Substitutions in a minibinder against an FCD domain-containing protein

The target is an FCD domain-containing protein from Alphaproteobacteria, possibly a single domain of it: MTWRDDLDALQFVAKNHGNCLVHRRAFRALLQKPPLQRDCEAFFQEHREAFEAAASAKIDAKTIADGVNFHLNSRQIRASLEEMGAGSRSQFVE

The starting minibinder has 94 residues: QNYEETKEMTVELTKKNGEKLYLKGIMIYRSSSSEPPYTIYLKLYDSNGKELEEQKPLKTNDKWPSPDADFEEVLNNYVEDFKEEYGIVESKLQ

Backbone model:
Amino acid sequence: MTWRDDLDALQFVAKNHGNCLVHRRAFRALLQKPPLQRDCEAFFQEHREAFEAAASAKIDAKTIADGVNFHLNSRQIRASLEEMGAGSRSQFVE
Amino acid sequence: QNYEETKEMTVELTKKNGEKLYLKGIMIYRSSSSEPPYTIYLKLYDSNGKELEEQKPLKTNDKWPSPDADFEEVLNNYVEDFKEEYGIVESKLQ
């Protein structure tokens, strides 16, 4: 994965061979605090499979063509985290 | 020499309690003076015009199908991110 400072986003390659972008603002919603770049990268690495699954689901649902770039939002990522049962960090009951 | 074209979109966001927030997106397209060729500004504000979030301007020259399609996707993803943080139950493009 790569941080795109010009886009203020984390970028990773998805199964359609396009770039998937997750903006810092999406991580802010997931983490419920303004994150540093390193916080976004750490969260992605911890939950990489959930991000990849969310990207794959969006590719399938929207029929995103091979090589086309796209974005994920926090709701799409949270849905994937919940589905995978890795929600202990993303579903804290306060 | 420097050509600028401005596109604006505003999304009205309704909280569960009926309170309205507004997400204003502004895309500035520059044909000759910059790389990337366009910049997207996003502002979230309340019904009194008070700005609630400071957003870093996004610059992009990704190979998206068009600048307009990328602008809409970025705007829509931010709407979804705001839905989670602010408890938004309804959104309407104005």

The site centres on target R25, A26 and S74, with basic R28, R75 and R78 nearby, and faces the binder's helix. Binder strands and loops reach target residues 4 to 8 and the loop around H71. All structures and outcomes here are computed, and none has been tested experimentally. Each mutant is made from and compared with the incumbent, the best design so far.

The first mutant combines W64→L and V74→T. Binder W64 lies in a loop against target N69, F70 and H71, and helical V74 also touches H71. Predicted binding is weaker. No reliable pose emerges; both substitutions plausibly reduce nonpolar contact around H71.

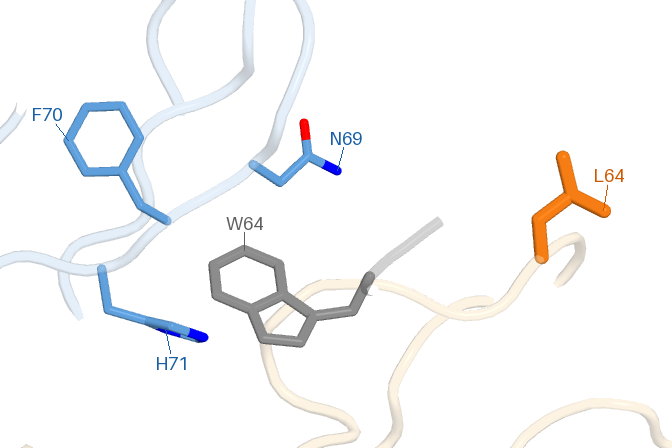
W64→L on the earlier pose, with the old side chain gray, the new orange, and target N69, F70 and H71 blue. Here and below, any dashes link polar atoms that lie close in one sampled model; the text counts only contacts that most of the models share.

Next come E73→T and D81→Q, both in the helix. E73 pairs with target K58 and hydrogen-bonds to the H71 backbone, while D81 bonds to the backbone of target A26 and S74 and the S74 side chain. This mutant comes out far behind in the prediction. Its placement is uncertain, and either lost carboxylate could be responsible.

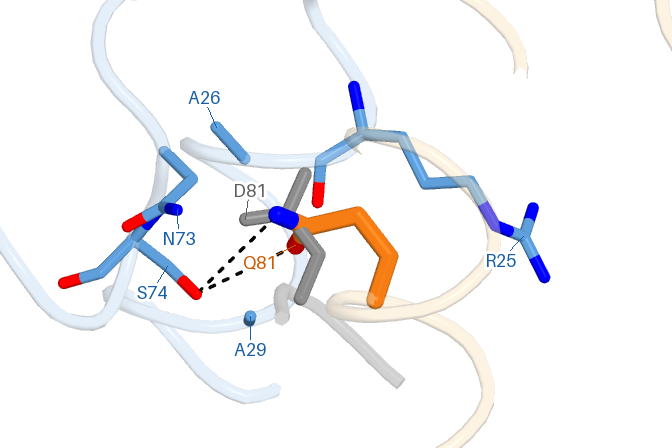
D81→Q beside target R25, A26 and S74.

K59→R alters a strand residue bonded backbone to backbone with target D6, and its companion E80→S a helix residue that touches target N73 and pairs with R75. Predicted binding weakens. With no dependable pose, the missing salt bridge is only a candidate explanation.

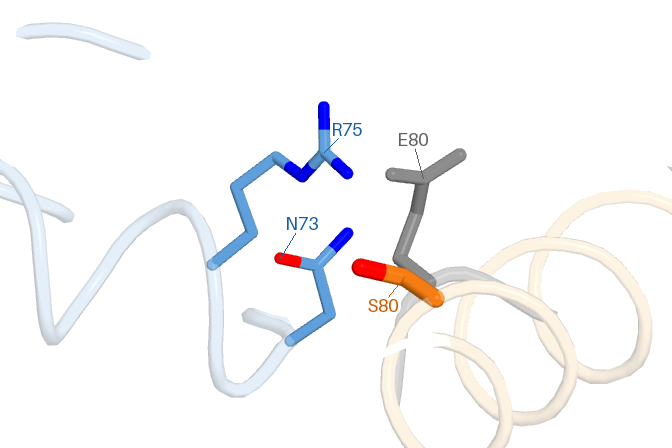
E80→S beside target N73 and R75.

K59→F changes that same neighbour of target D6 on its own. It comes out behind in the prediction and cannot be placed confidently. Phenylalanine could make the same backbone bond, so the contacts do not explain this.

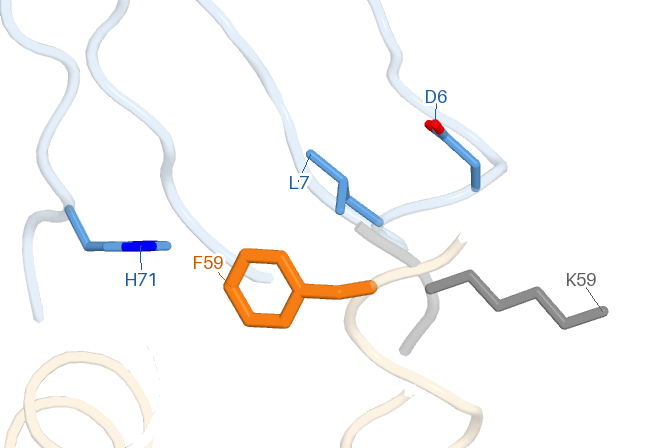
K59→F on the earlier pose, with target D6, L7 and H71.

D81→Q now appears alone, replacing the aspartate set against target R25, A26 and S74. Predicted binding is much weaker, with no settled pose. This substitution therefore suffices for a large loss, probably because a longer, neutral amide cannot reproduce the hydrogen bonding of a compact carboxylate.

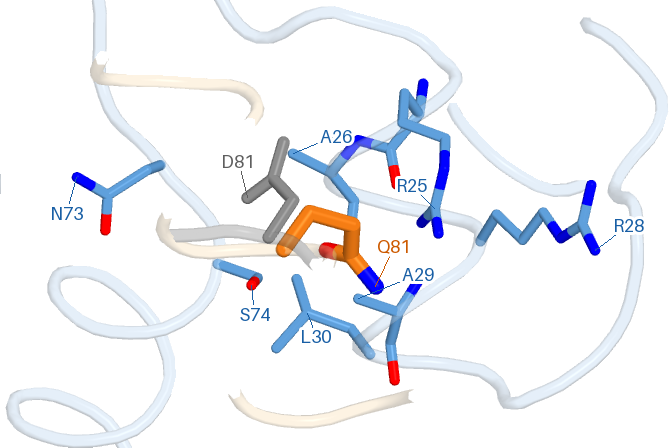
D81→Q on the earlier pose, with target R25, A26 and S74.

D81→E lengthens that side chain, alongside Y86→T at a helix position that only grazes target R25. The pair falls behind in the prediction, again without a trustworthy pose. The loss is smaller than with glutamine, hinting that charge helps, though the second substitution clouds the comparison.

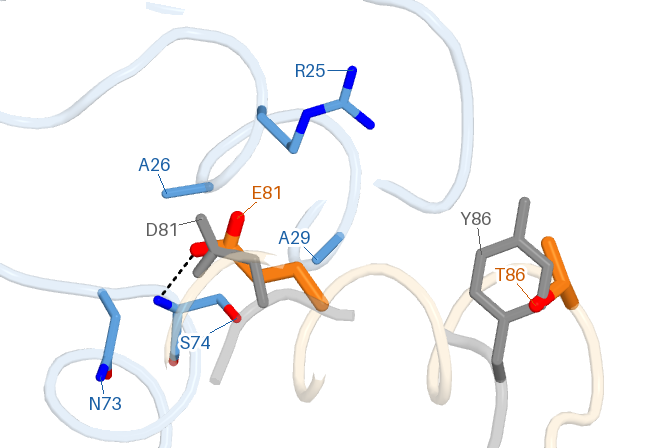
D81→E and Y86→T near target R25, A26 and S74.

W64→L returns with E80→T, changing the ring against target N69, F70 and H71 and the acid paired with target R75. Predicted binding is weaker. The complex is poorly defined, and lost aromatic surface, lost charge or both could account for it.

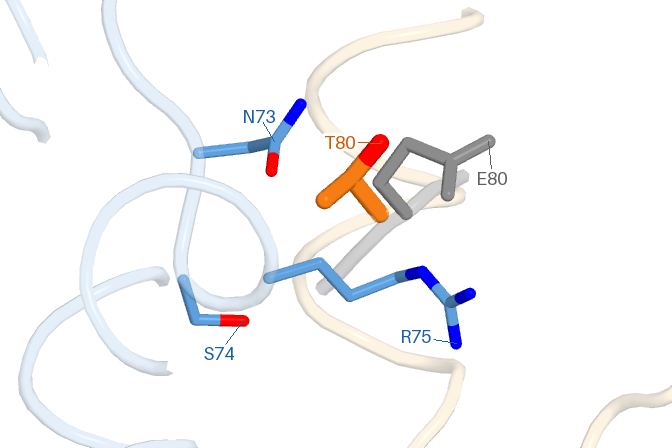
E80→T on the earlier pose, with target N73, S74 and R75.

Another mutant joins T60→V, at a strand position that just brushes target L7, with W64→F against the target's N69 to H71 loop. It comes out far ahead in the prediction and becomes the incumbent. V60 rests on L7, while F64 keeps the loop contacts and adds target L21. Binder K63 gains a backbone hydrogen bond to target N69, although binder D62 approaches the like-charged target D6. Exchanging a hydroxyl for a methyl should suit a leucine neighbour, but this mutant cannot divide the credit.

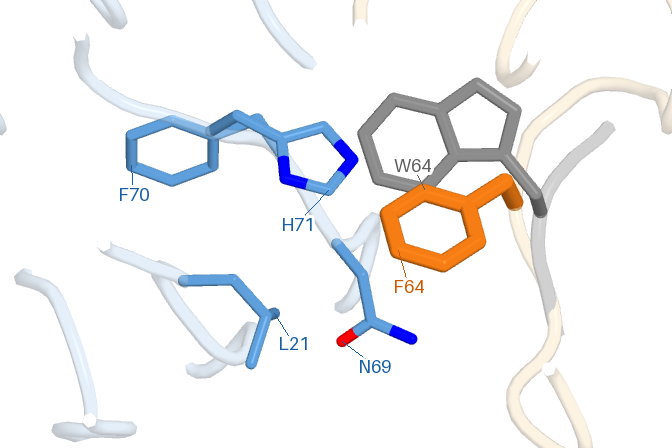
W64→F among target L21, N69, F70 and H71.

On that background, Y78→L and E80→S replace a helix ring lying against target H23 and R25 and the acid paired with target R75. Predicted binding is far weaker. No pose is convincing; leucine may cover the arginine less well than a flat ring, and serine cannot form the salt bridge.

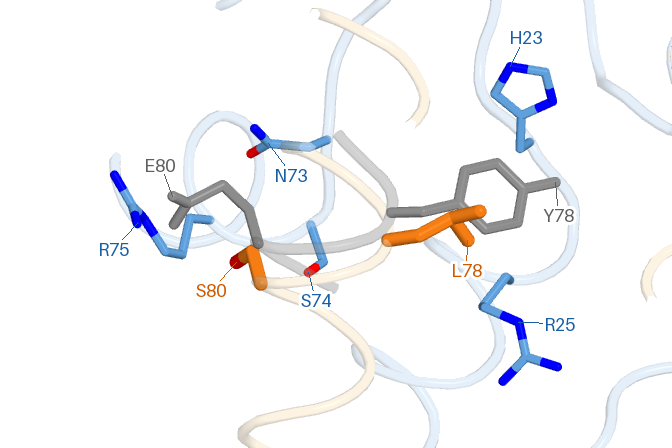
Y78→L and E80→S near target H23, R25, N73 and R75.

F82→I changes another helix residue resting on target R25. Predicted binding is stronger, and I82 is carried forward with V60 and F64. Isoleucine still touches R25. Binder D81 gains a backbone hydrogen bond with R25, and target N69 now bonds to binder D62 and, backbone to backbone, K63, while binder V74 and Y78 lose contact with target H23. The smaller side chain may let the interface settle differently.

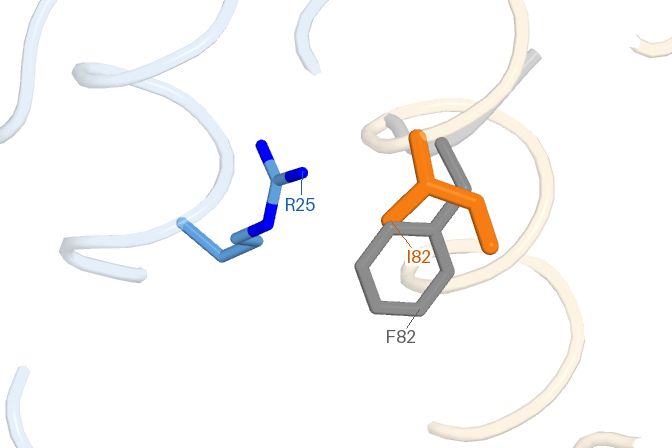
F82→I against target R25.

E53→V and L58→Y affect binder strands, where E53 pairs with target R25 and R28 and L58 touches target L7 and H23. The prediction is essentially level, so the incumbent stays. V53 has no persistent contact, Y58 keeps the leucine's partners, and binder E84 gains a hydrogen bond to target Q32. The E53 salt bridges may be dispensable, or their loss offset.

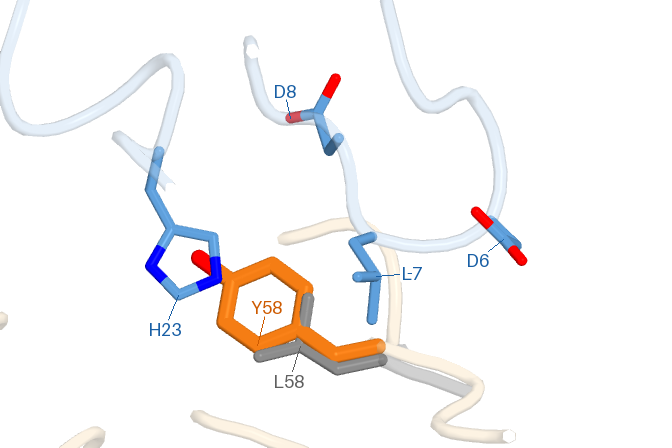
L58→Y near target D6, L7, D8 and H23.

F64→W restores tryptophan where phenylalanine meets target L21, N69, F70 and H71. Predicted binding is about the same, and F64 is retained. Tryptophan touches the same residues; binder D62 and K63 lose their bonds to N69, while binder Q55 and K56 gain interactions with target D8 and D5. Either ring seems adequate, suggesting that T60→V contributed much of the earlier gain, although it is never tested alone.

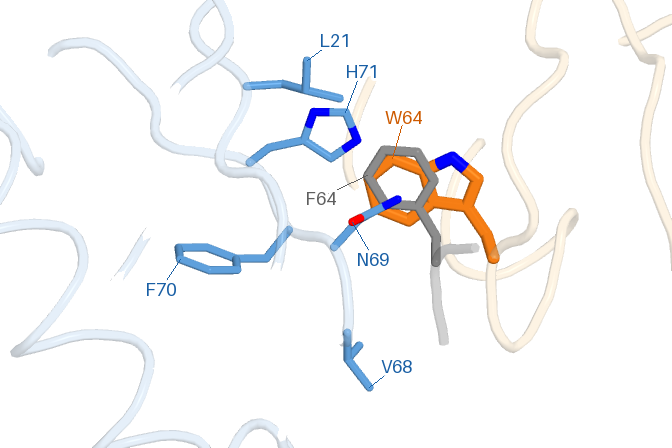
F64→W among target L21, N69, F70 and H71.

K63→I replaces the loop residue whose backbone bonds to that of target N69. The mutant comes out behind in the prediction. I63 makes no lasting contact, though binder Q55 picks up target H23. A β-branched residue may disfavor the loop shape needed for the backbone bond.

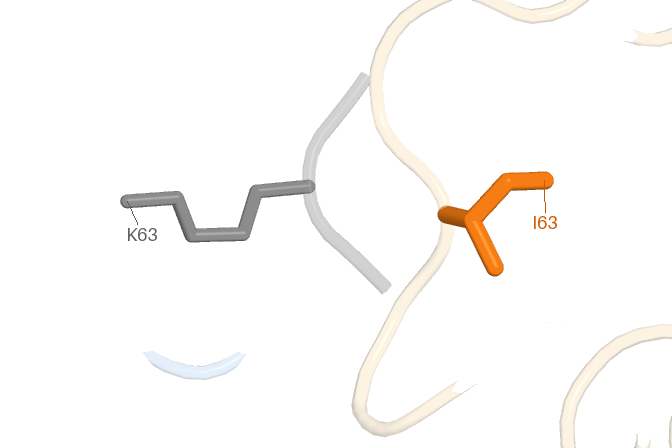
K63→I with the old binder laid onto the new pose and no target residue near enough to draw.

D81→M puts a nonpolar chain where aspartate hydrogen-bonds with target R25, A26 and S74. Predicted binding is much weaker. Methionine still fits against target R25, A26 and N73, but those hydrogen bonds vanish, as do the links from binder K59 and D62 to target D6 and R4. Filling the space is apparently not enough.

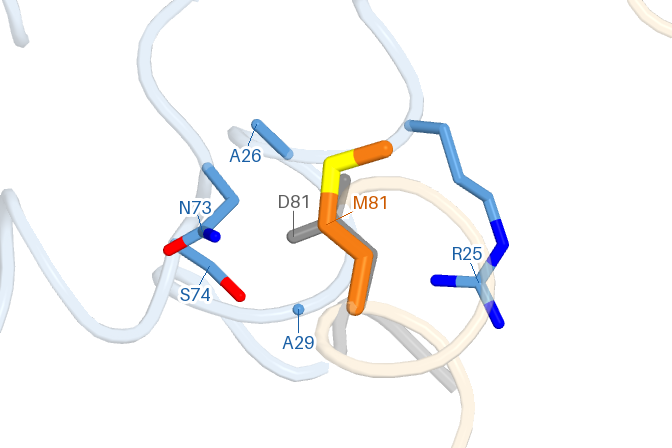
D81→M beside target R25, A26, N73 and S74.

F64→A and D70→T both concern target H71: F64 lies against it and L21, N69 and F70, while helical D70 hydrogen-bonds to it. The prediction puts this mutant far behind. Neither new residue holds a contact, and the links to target D6 and R4 go too. Removing the ring probably leaves a gap, though D70→T may share the blame.

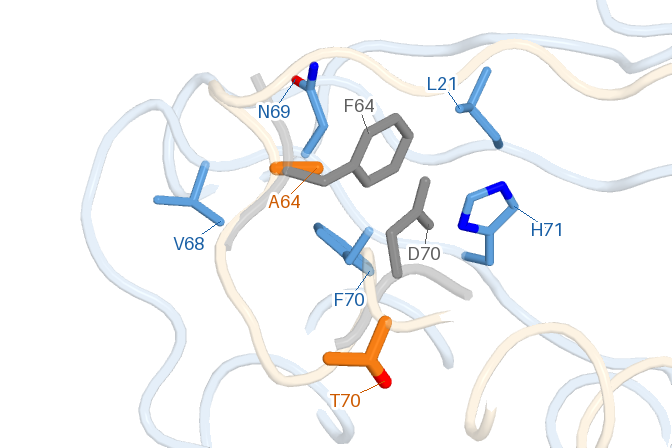
F64→A and D70→T near target L21, N69, F70 and H71.

D62→E and E85→D keep charge but alter length. Loop residue D62 engages target R4 and N69, and helical E85 pairs with target R25 and R28. Predicted binding is far weaker. E62 has no stable partner and D85 keeps only R25, suggesting that reach matters at one or both positions.

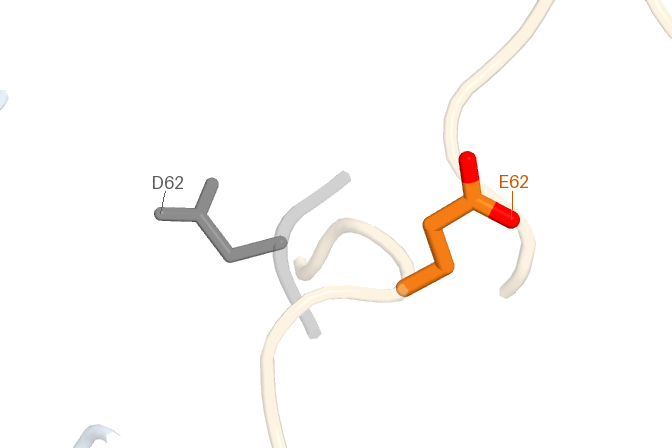
D62→E with the old binder laid onto the new pose and no target residue within drawing range.

D81→L and E85→K replace the acid bonded to target R25, A26 and S74 and the one paired with target R25 and R28. This mutant lands far behind in the prediction, without a credible pose. Leucine's side chain cannot hydrogen-bond, and lysine would be expected to repel the arginines.

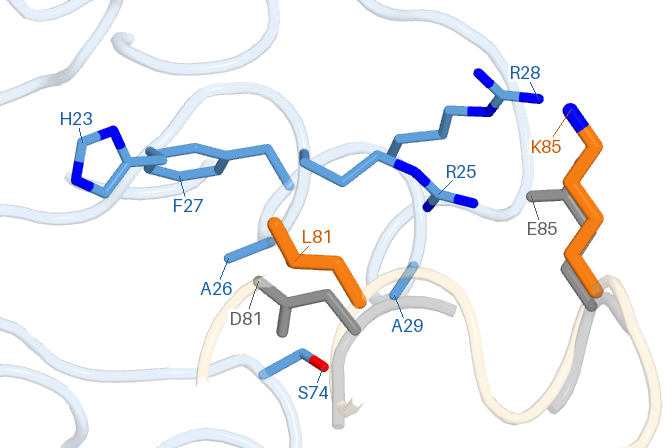
D81→L and E85→K on the earlier pose, with target R25, A26, R28 and S74.

F64→L and D81→R change the ring against target L21 and the H71 loop, and the acid beside target R25, A26 and S74. Predicted binding is much weaker. The placement is unresolved, but arginine would bring bulk and positive charge next to R25, and leucine may cover the loop poorly.

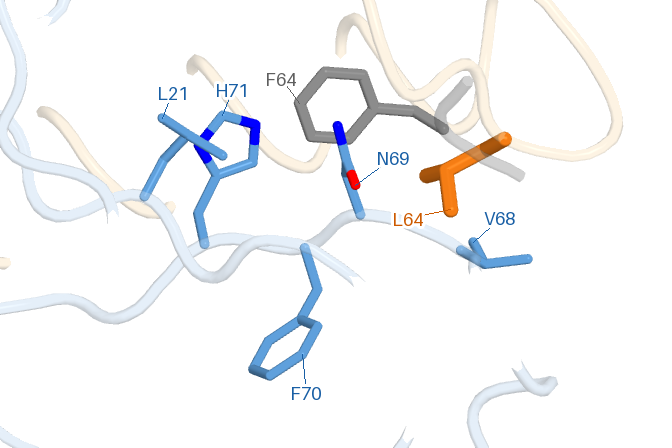
F64→L on the earlier pose, with target L21, N69, F70 and H71.

The best design overall carries T60→V, W64→F and F82→I, and comes out far ahead of the start in the prediction, with a confidently modelled interface: QNYEETKEMTVELTKKNGEKLYLKGIMIYRSSSSEPPYTIYLKLYDSNGKELEEQKPLKVNDKFPSPDADFEEVLNNYVEDIKEEYGIVESKLQ

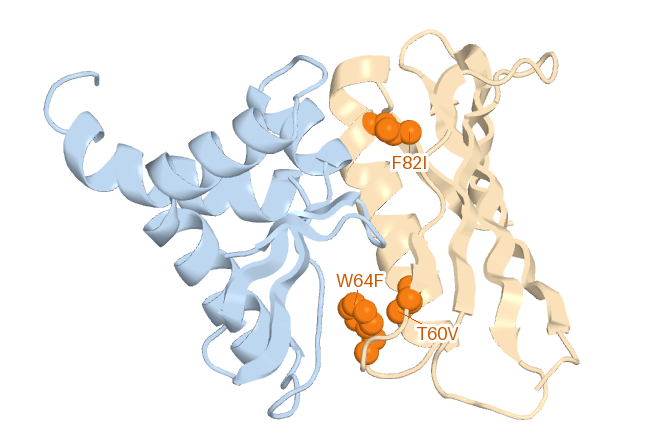
The final complex, with the target pale blue, the binder pale orange and side chains that differ from the start as orange spheres.

Above all, the predictions favor aspartate at binder position 81, hydrogen-bonded among target R25, A26 and S74. They also favor an aromatic ring at 64, either F or W, against target L21 and N69 to H71, isoleucine over phenylalanine at 82, and probably valine at 60 against target L7. Paired substitutions give less direct support for keeping binder Y78 against target R25, and binder D62, E80 and E85 facing the target's arginines. They argue against neutral or positive residues at 81, small or aliphatic ones at 64, and changing the lengths of the acids at 62 and 85 together. Binder K59 and K63 are also best kept, even though their contacts run through the backbone.